Interviewer: The target is a bacterial chemotaxis protein: MVTVDTAWTQQALDSLRVVRRKLYAIPESELGAMSLDDQVKYGDSLHQTGLAILKLEAAKLKGVNDQFKEKEEGLKDAAVRLESDASALADAVKIIRVISDGIKLVTNIVTLLR

The starting antibody Fv, numbered sequentially along each chain, is: VH: QVQLVQSGAEVKKPGASVKVSCKASGYTFTTYFIHWVRQAPGQGLEYMGWIFPDLGRTNYAQKFQGRVTMTRDTSISTVYMEVRRLRSDDTAVYYCATETSSGAVWGQGTLVTVSS VL: DIVMTQSPSSLSASVGDRVTITCRASQNSKIILHWYQHEPGKAPKLLIYAASNLKGGVTSRFSGSGSGTDFTLTISTLQPEDFATYYCLQHGRRPLTFGGGTKVDIK

Predicted complex (target, then binder):
């Protein structure tokens, strides 16, 4: 494990916390009105976002390996773009679908943190 | 393998309450919505509502508002569905069900009989 | 609530027959319709989702069609394991509602 400058990890964390907040802000009435498939995407996205946040929080305390460090800027860029794309939308189903698609890149990078 | 396992059959008197449990395994419990559906003898399937176990958010069909409460215990990966002020027409098999990214899974059903 | 009117309520058929079951929604809303098979003593099984999409692992003898308020489930060549009760479920408007069911019995 290599102790690294965490500025990009902190920016990724900040963006992912906004994304998680947007998912939690979707009201029960809208969750109840969406398709079963979109409910599955909502659950998967919330789980993956929460897991990424936990892994990055741990990485700030413990340090990261060289493979992750090489991708840290890419992680920050992916998380910031996901926040921006989700924040540009008001429709709950569109927000869920954008997050469902964009969280995959974040997930792929944070798997290096184990 | 995703599984939902329900509590056993119950016999209740009118006016009582029943609480049916549904234990999830094979996936991260908080990820997917859990739905409740019942079937009275000789009748079709009737949707009751859902719970999302992450924060315990719920949504009930109008017929059940005020009589049904759904809760969860994340420490044992279990949801509960309670029907209060039971009537004879609440006699039914009660199912929990979930839709996951790998498919739909149903519990085995719980017969609740309401009789004097 | 959206009422799903399913017909027929029952039918008798022989192995090899083509079977058609219909559901009609009480409102012309954004209906998302699923088809379930239910054998007594077993959990319901999803066959078709979003009107026409065959669930993975389900035999291609089952197909679904329709939009708006009118939806159809078809069993192309009825087999012994297909004698069950079939339900439509709408999932476009809260609360979710089932059709009354169609019991398919052996002739």
């Amino acid at each position: 494990m290599v102790t690294v400058d965490t500025a990009w990890t902190q920016q990724a964390l900040d963006s992912l916390r906004v994304v998680r907040r947007k998912l939690y802000a979707i009201p029960e009435s809208e969750l109840g009105a969406m398709s079963l498939d979109d409910q599955v995407k909502y659950g998967d996205s919330l789980h993956q976002t929460g897991l990424a946040i936990l892994k990055l929080e741990a990485a700030k305390l413990k340090g990261v390996n060289d493979q992750f460090k090489e991708k840290e800027e890419g992680l920050k860029d992916a998380a910031v773009r996901l926040e921006s794309d989700a924040s540009a939308l008001a429709d709950a189903v569109k927000i869920i679908r954008v997050i469902s698609d964009g969280i995959k890149l974040v997930t792929n990078i944070v798997t290096l943190l184990r | 393998q995703v599984q939902l396992v329900q509590s056993g059959a119950e016999v209740k008197k009118p006016g009582a309450s029943v609480k049916v449990s549904c234990k999830a395994s094979g996936y991260t419990f908080t990820t997917y919505f859990i739905h409740w559906v019942r079937q009275a003898p000789g009748q079709g399937l009737e949707y009751m509502g859902w719970i999302f176990p992450d924060l315990g958010r719920t949504n009930y069909a109008q017929k059940f508002q005020g009589r049904v409460t759904m809760t969860r215990d994340t420490s044992i990966s279990t949801v509960y569905m309670e029907v209060r002020r039971l009537r004879s027409d609440d006699t039914a098999v009660y199912y929990c069900a979930t839709e996951t990214s790998s498919g739909a899974v149903w519990g085995q059903g719980t017969l609740v009989t309401v009789s004097s | 609530d959206i009422v799903m009117t399913q017909s027929p309520s029952s039918l008798s058929a022989s192995v090899g027959d083509r079977v058609t079951i219909t559901c009609r929604a009480s409102q012309n809303s954004k209906i998302i319709l699923h088809w379930y098979q239910h054998e007594p003593g077993k959990a319901p099984k999803l066959l078709i989702y979003a009107a026409s999409n065959l669930k993975g692992g389900v035999t291609s003898r089952f197909s679904g069609s329709g939009s708006g308020t009118d939806f159809t489930l078809t069993i192309s060549t009825l087999q012994p394991e297909d004698f069950a009760t079939y339900y439509c479920l709408q999932h476009g408007r809260r609360p979710l509602t089932f059709g009354g069911g169609t019991k398919v019995d052996i002739k």

Designer: Every structure and binding effect here is a computed estimate, not a measurement.

Interviewer: Is the VH F52→L mutant predicted to be the better binder?

Designer: No, it is predicted to be far worse. In the starting design, our current lead, this CDR-H2 phenylalanine rests against target Y42, G43 and L46. With leucine, the model cannot place the antibody reliably. Glycine leaves an open spot on a helix, which a flat ring probably covers better than a branched side chain does.

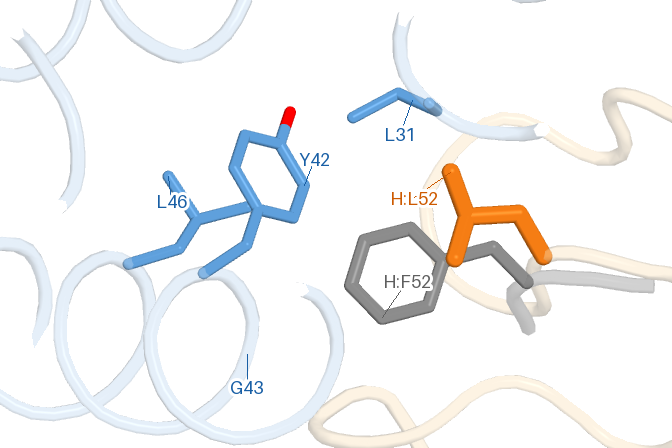
VH F52→L is overlaid on the lead's pose near target Y42, G43 and L46, with the old side chain gray, the new one orange and target residues blue. Each close-up shows one of several predicted models, with close polar atoms joined by dashes; the description keeps to bonds found in a majority of the models.

Interviewer: What does VH Y32→I do to affinity?

Designer: It lowers predicted affinity sharply. This CDR-H1 tyrosine lies against target V40 and D44 and hydrogen-bonds to D44. The mutant has no dependable bound structure. Isoleucine is hydrophobic enough for a valine neighbour, so I suspect it lacks the necessary reach or hydrogen-bond donor.

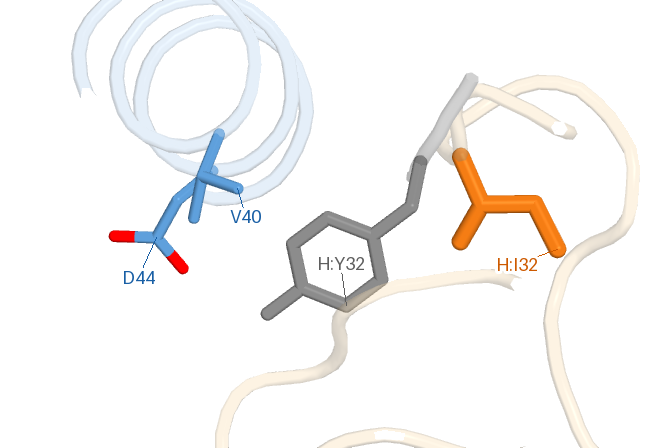
VH Y32→I is shown with target V40 and D44.

Interviewer: Before I order VH F33→N, W50→H, D54→L and T58→K together, do they hurt binding?

Designer: Yes, predicted binding suffers badly. In the lead, VH F33 and W50 both meet target L31, VH D54 hydrogen-bonds to target Y24, and VH T58 grazes target E28. No trustworthy arrangement emerges for the mutant. Smaller, more polar replacements for the two aromatics may leave that leucine poorly covered, but I cannot blame any one substitution.

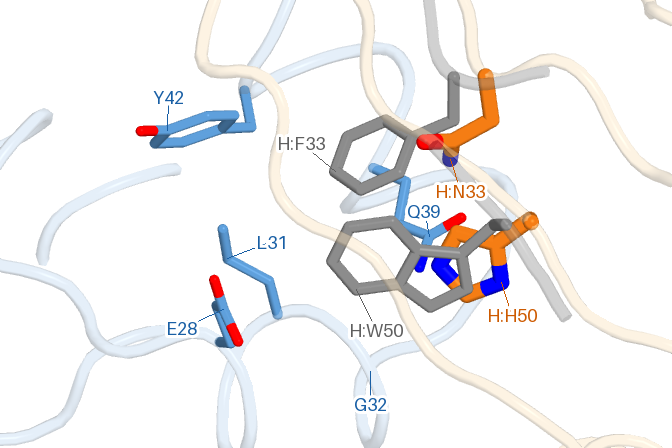
VH F33→N and W50→H are overlaid on the lead's pose near target L31, G32, Q39 and Y42.

Interviewer: Might a mutant with VH T31→G, D54→E, R57→K and S101→H bind more poorly?

Designer: Yes, much poorer binding is expected. In the lead, VH T31 touches target G43, and VH S101 skims V40 and D44. VH D54 bonds to target Y24, and VH R57 to the backbone of target I26. The substitutions at 54 and 57 preserve charge while altering reach and geometry, but the mutant's placement is too uncertain to show whether that matters.

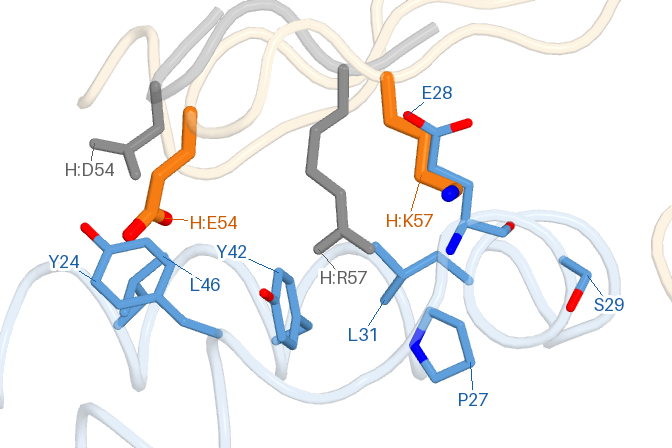
VH R57→K and D54→E are overlaid on the lead's pose near target Y24, P27, E28 and Y42.

Interviewer: How would you categorise VH Y32→S, D54→F, E99→K and T100→E together: affinity-enhancing, reducing or neutral?

Designer: Strongly affinity-reducing, by prediction. VH K99 keeps the contact with target V40, adds L36 and forms a salt bridge with D37. VH F54 gives up the hydrogen bond to target Y24 but leans on Y24 and L46. Neither VH S32 nor E100 holds a steady contact, and other contacts shift both ways. Losing the tyrosine's hold on target V40 and D44 is a plausible cause, given the isoleucine result. A new salt bridge does not guarantee a better design.

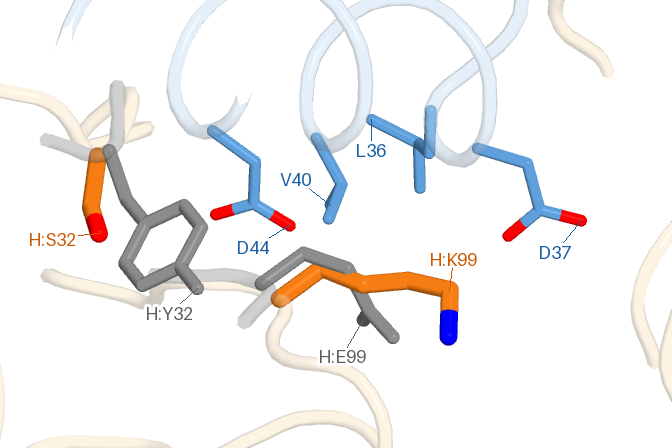
VH E99→K and Y32→S are shown with target L36, D37, V40 and D44.

Interviewer: Is VL G92→S predicted to improve on the current lead?

Designer: No, it is predicted to be far worse. This CDR-L3 glycine only brushes target A33, and the serine mutant cannot be positioned with confidence. The contacts do not explain so large a drop.

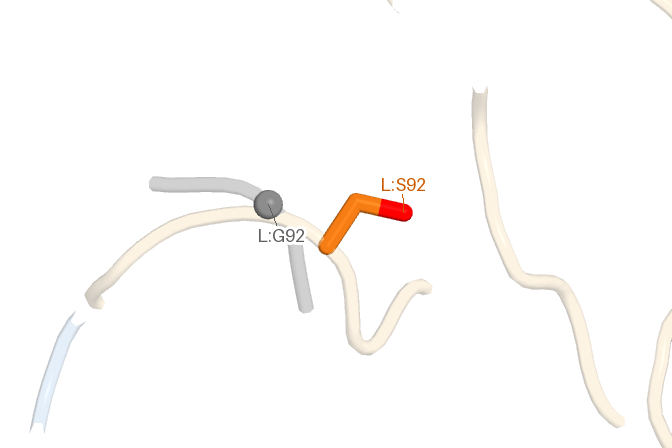
VL G92→S is shown with no target residue close enough to draw.

Interviewer: What happens to affinity with VH Y32→H, W50→V, T58→H and S101→N?

Designer: Predicted affinity falls steeply, and no reliable complex emerges. VH T58 and S101 are peripheral in the lead, so suspicion falls on the aromatics. Histidine may not reach target D44 as tyrosine does, and valine offers much less surface than tryptophan to target L31 and G32. Their effects cannot be separated here.

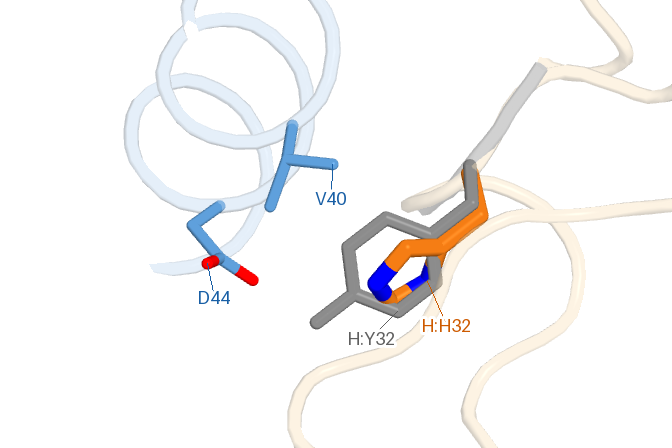
VH Y32→H is overlaid on the lead's pose beside target V40 and D44.

Interviewer: If I order VH F33→I, D54→N, R57→H and T58→W, am I giving up binding?

Designer: Yes, a great deal of it, according to the prediction. The lead's VH F33 sits against target L31, Q39 and Y42, while VH D54 and R57 hydrogen-bond to target Y24 and the I26 backbone. The mutant's binding mode is unresolved. Losing the ring, shortening residue 57 or adding bulk near target E28 could each contribute.

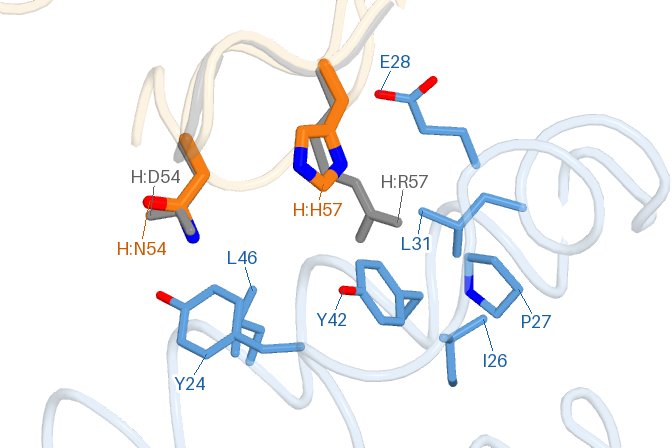
VH R57→H and D54→N are overlaid on the lead's pose near target Y24, I26, P27 and E28.

Interviewer: Should I expect poorer binding from VH D54→Y, T58→I and S101→G with VL H34→E?

Designer: No, predicted binding is similar, and the current lead stays. VH Y54 rests on target L46 in place of the aspartate's bond to Y24. VH positions 58 and 101 remain marginal, VL E34 scarcely reaches target L36, which the histidine contacts, and VH T28 loses target H47. The bond to Y24 therefore seems dispensable in this combination, although gains and losses may be cancelling.

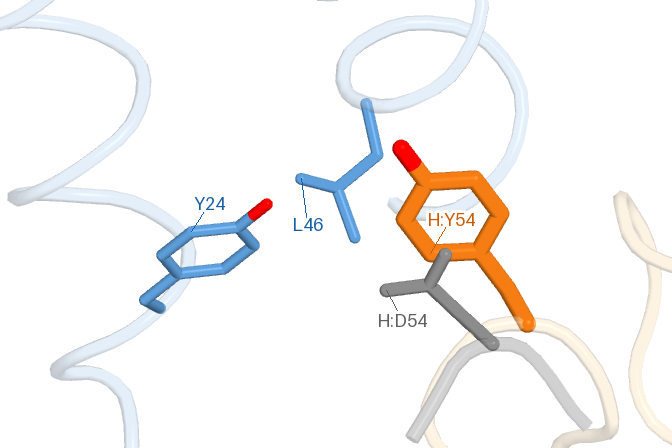
VH D54→Y is shown with target Y24 and L46.

Interviewer: Does VH L55→F make a better predicted binder?

Designer: No, a far worse one in the model. The CDR-H2 leucine nestles against target Y24, whereas the mutant has no convincing placement. Both side chains are hydrophobic, so the larger, more rigid ring may simply fit badly.

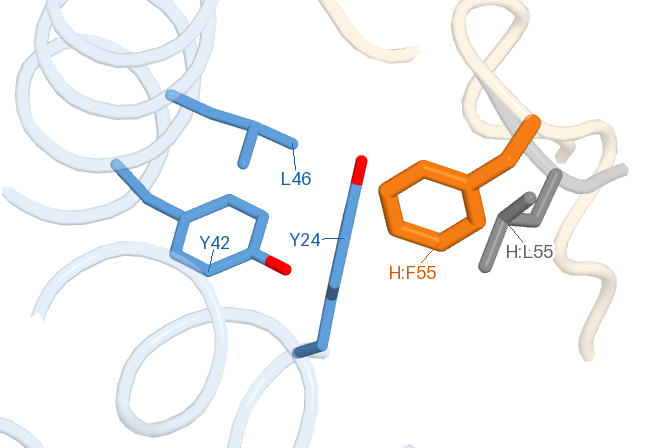
VH L55→F is shown with target Y24, Y42 and L46.

Interviewer: What do VH Y32→H and S101→T with VL H34→Y and G92→D do to affinity?

Designer: They greatly lower the computed affinity. In the lead, VH Y32 bonds to target D44 and VL H34 touches target L36, while the other two barely reach the target. The mutant's contacts cannot be read reliably. VH 32 and VL 92 are each sensitive to a single substitution, so either could be involved, as could the larger ring at VL 34.

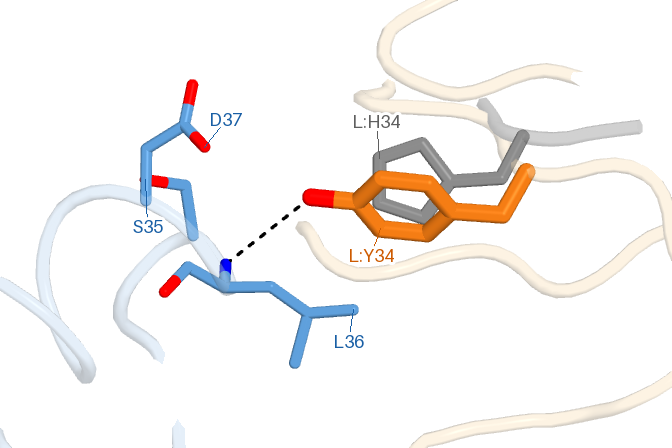
VL H34→Y is shown with target S35, L36 and D37.

Interviewer: Before VH T31→I and R57→K with VL H91→Y and R94→G go on the order sheet, do they hurt binding?

Designer: Yes, predicted binding suffers. VH I31 adds target H47 to its G43 contact, VH K57 bonds to the backbones of target Y24 and I26, and VL G94 makes a backbone bond with target A33. However, VL Y91 stays against target S35 and L36 without the histidine's bonds to the M34 and L36 backbones. VH D54 also loses its bond to target Y24, and VH Y32 its packing against D44. Such losses may outweigh the gains.

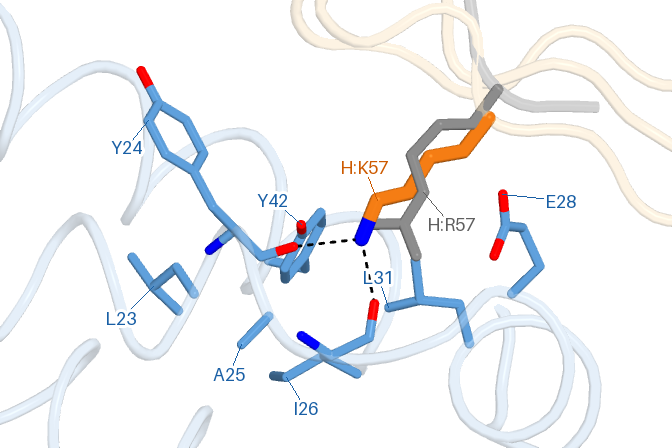
VH R57→K is shown with target Y24, I26, E28 and Y42.

Interviewer: Might VH F33→S be expected to bind more poorly?

Designer: Yes, far poorer binding is expected. The phenylalanine spans target L31, Q39 and Y42, and with serine no credible complex appears. A small polar side chain presumably cannot fill that space. This substitution stands alone, so it points directly to the importance of VH F33.

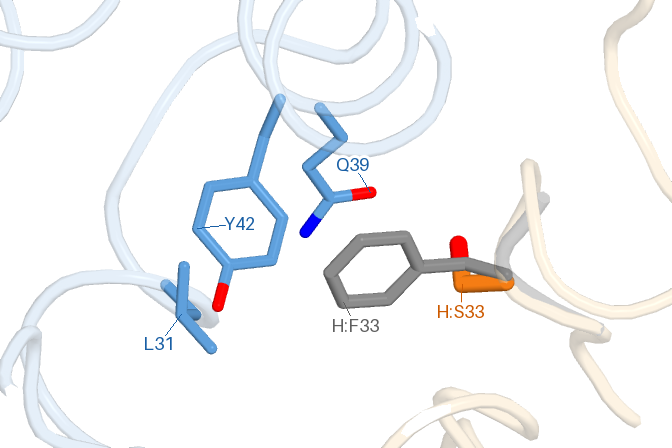
VH F33→S is overlaid on the lead's pose near target L31, Q39 and Y42.

Interviewer: Is VH F52→M affinity-enhancing, reducing or neutral?

Designer: Strongly affinity-reducing in the model. The ring that covers target Y42, G43 and L46 is gone, and the mutant's position is uncertain. Since neither flexible methionine nor branched leucine serves, I infer that the site needs aromatic shape as well as hydrophobicity.

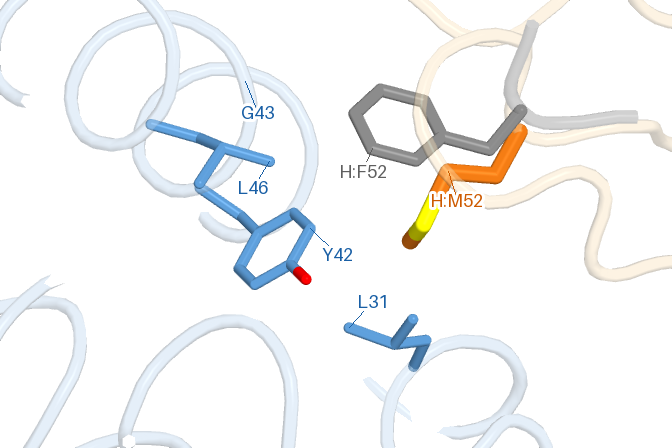
VH F52→M is overlaid on the lead's pose near target Y42, G43 and L46.

Interviewer: Is the VH E99→L mutant predicted to be the better binder?

Designer: Yes, it is predicted to be better, and it becomes the current lead. The CDR-H3 glutamate lies against target V40, while leucine reaches both L36 and V40. Replacing a charge beside these hydrophobic residues probably lowers the cost of shedding water. The gain comes even though VL H34 loses target L36 and VL H91 loses its bond to the target M34 backbone.

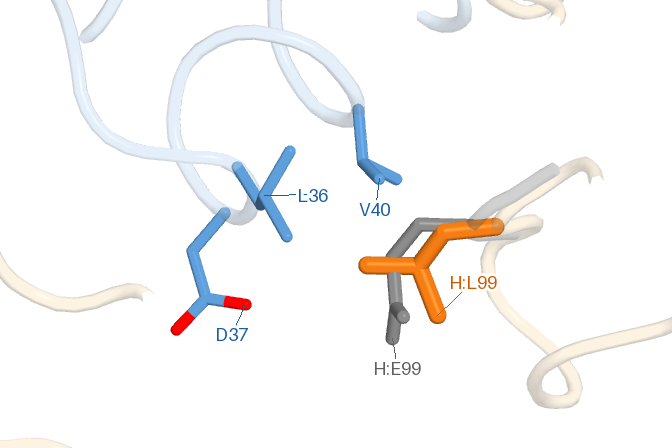
VH E99→L is shown with target L36, D37 and V40.

Interviewer: On that lead, what do VH T28→N and VL H91→F, G92→Y and R94→G do to affinity?

Designer: They raise predicted affinity, and all are kept. VL F91 preserves the contact with target L36, and VL Y92 settles against target S35, where glycine has no steady partner. VH W50 gains target E28. Meanwhile, VL G94 gives up most of the arginine's contact with target G32 and A33, and VH N28 and T31 ease away from target H47. Aromatic cover around S35 and L36 may help, but no substitution is isolated. Despite the serine result, VL 92 evidently need not be glycine in this setting.

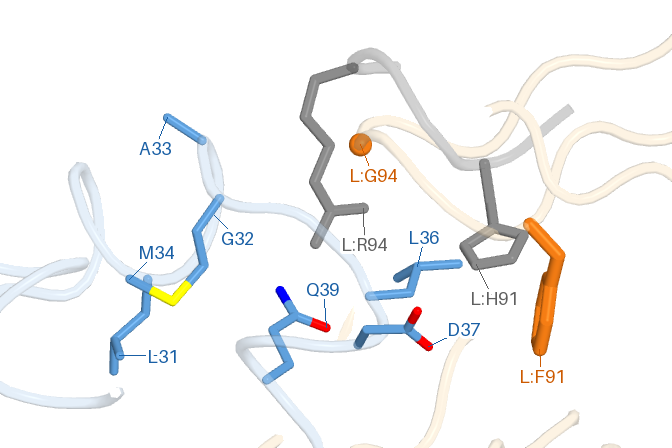
VL H91→F and R94→G are shown with target G32, A33, M34 and L36.

Interviewer: Which design is best overall?

Designer: The one carrying VH T28→N and E99→L with VL H91→F, G92→Y and R94→G. It has a confidently modelled interface and is predicted to bind far better than the start. Its sequence is: VH: QVQLVQSGAEVKKPGASVKVSCKASGYNFTTYFIHWVRQAPGQGLEYMGWIFPDLGRTNYAQKFQGRVTMTRDTSISTVYMEVRRLRSDDTAVYYCATLTSSGAVWGQGTLVTVSS VL: DIVMTQSPSSLSASVGDRVTITCRASQNSKIILHWYQHEPGKAPKLLIYAASNLKGGVTSRFSGSGSGTDFTLTISTLQPEDFATYYCLQFYRGPLTFGGGTKVDIK

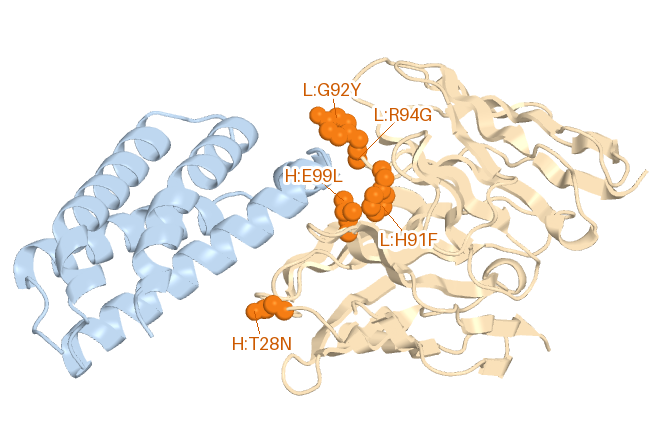
The final complex shows the target in pale blue and the binder in pale orange, with side chains that differ from the start as orange spheres.

Interviewer: What does this target want from a binder?

Designer: The predictions favor an aromatic core on VH: Y32 against target V40 and bonded to D44, F33 against L31, Q39 and Y42, and F52 over Y42, G43 and L46. They also favor leucine at VH 55 beside target Y24, and leucine over glutamate at VH 99, facing target L36 and V40.

VH W50 on target L31 and G32 and VH R57 bonded to the I26 backbone look worth keeping, as do aromatics at VL 91 and 92 beside target L36 and S35, though that evidence comes from combined substitutions. VH 54, 58 and 101 appear to allow some variety.

The predictions argue against replacing the core rings with aliphatic or small polar side chains, enlarging VH 55 to phenylalanine, or putting serine alone at VL 92. They favor adding hydrophobic contact around target L36 while leaving the aromatic core intact.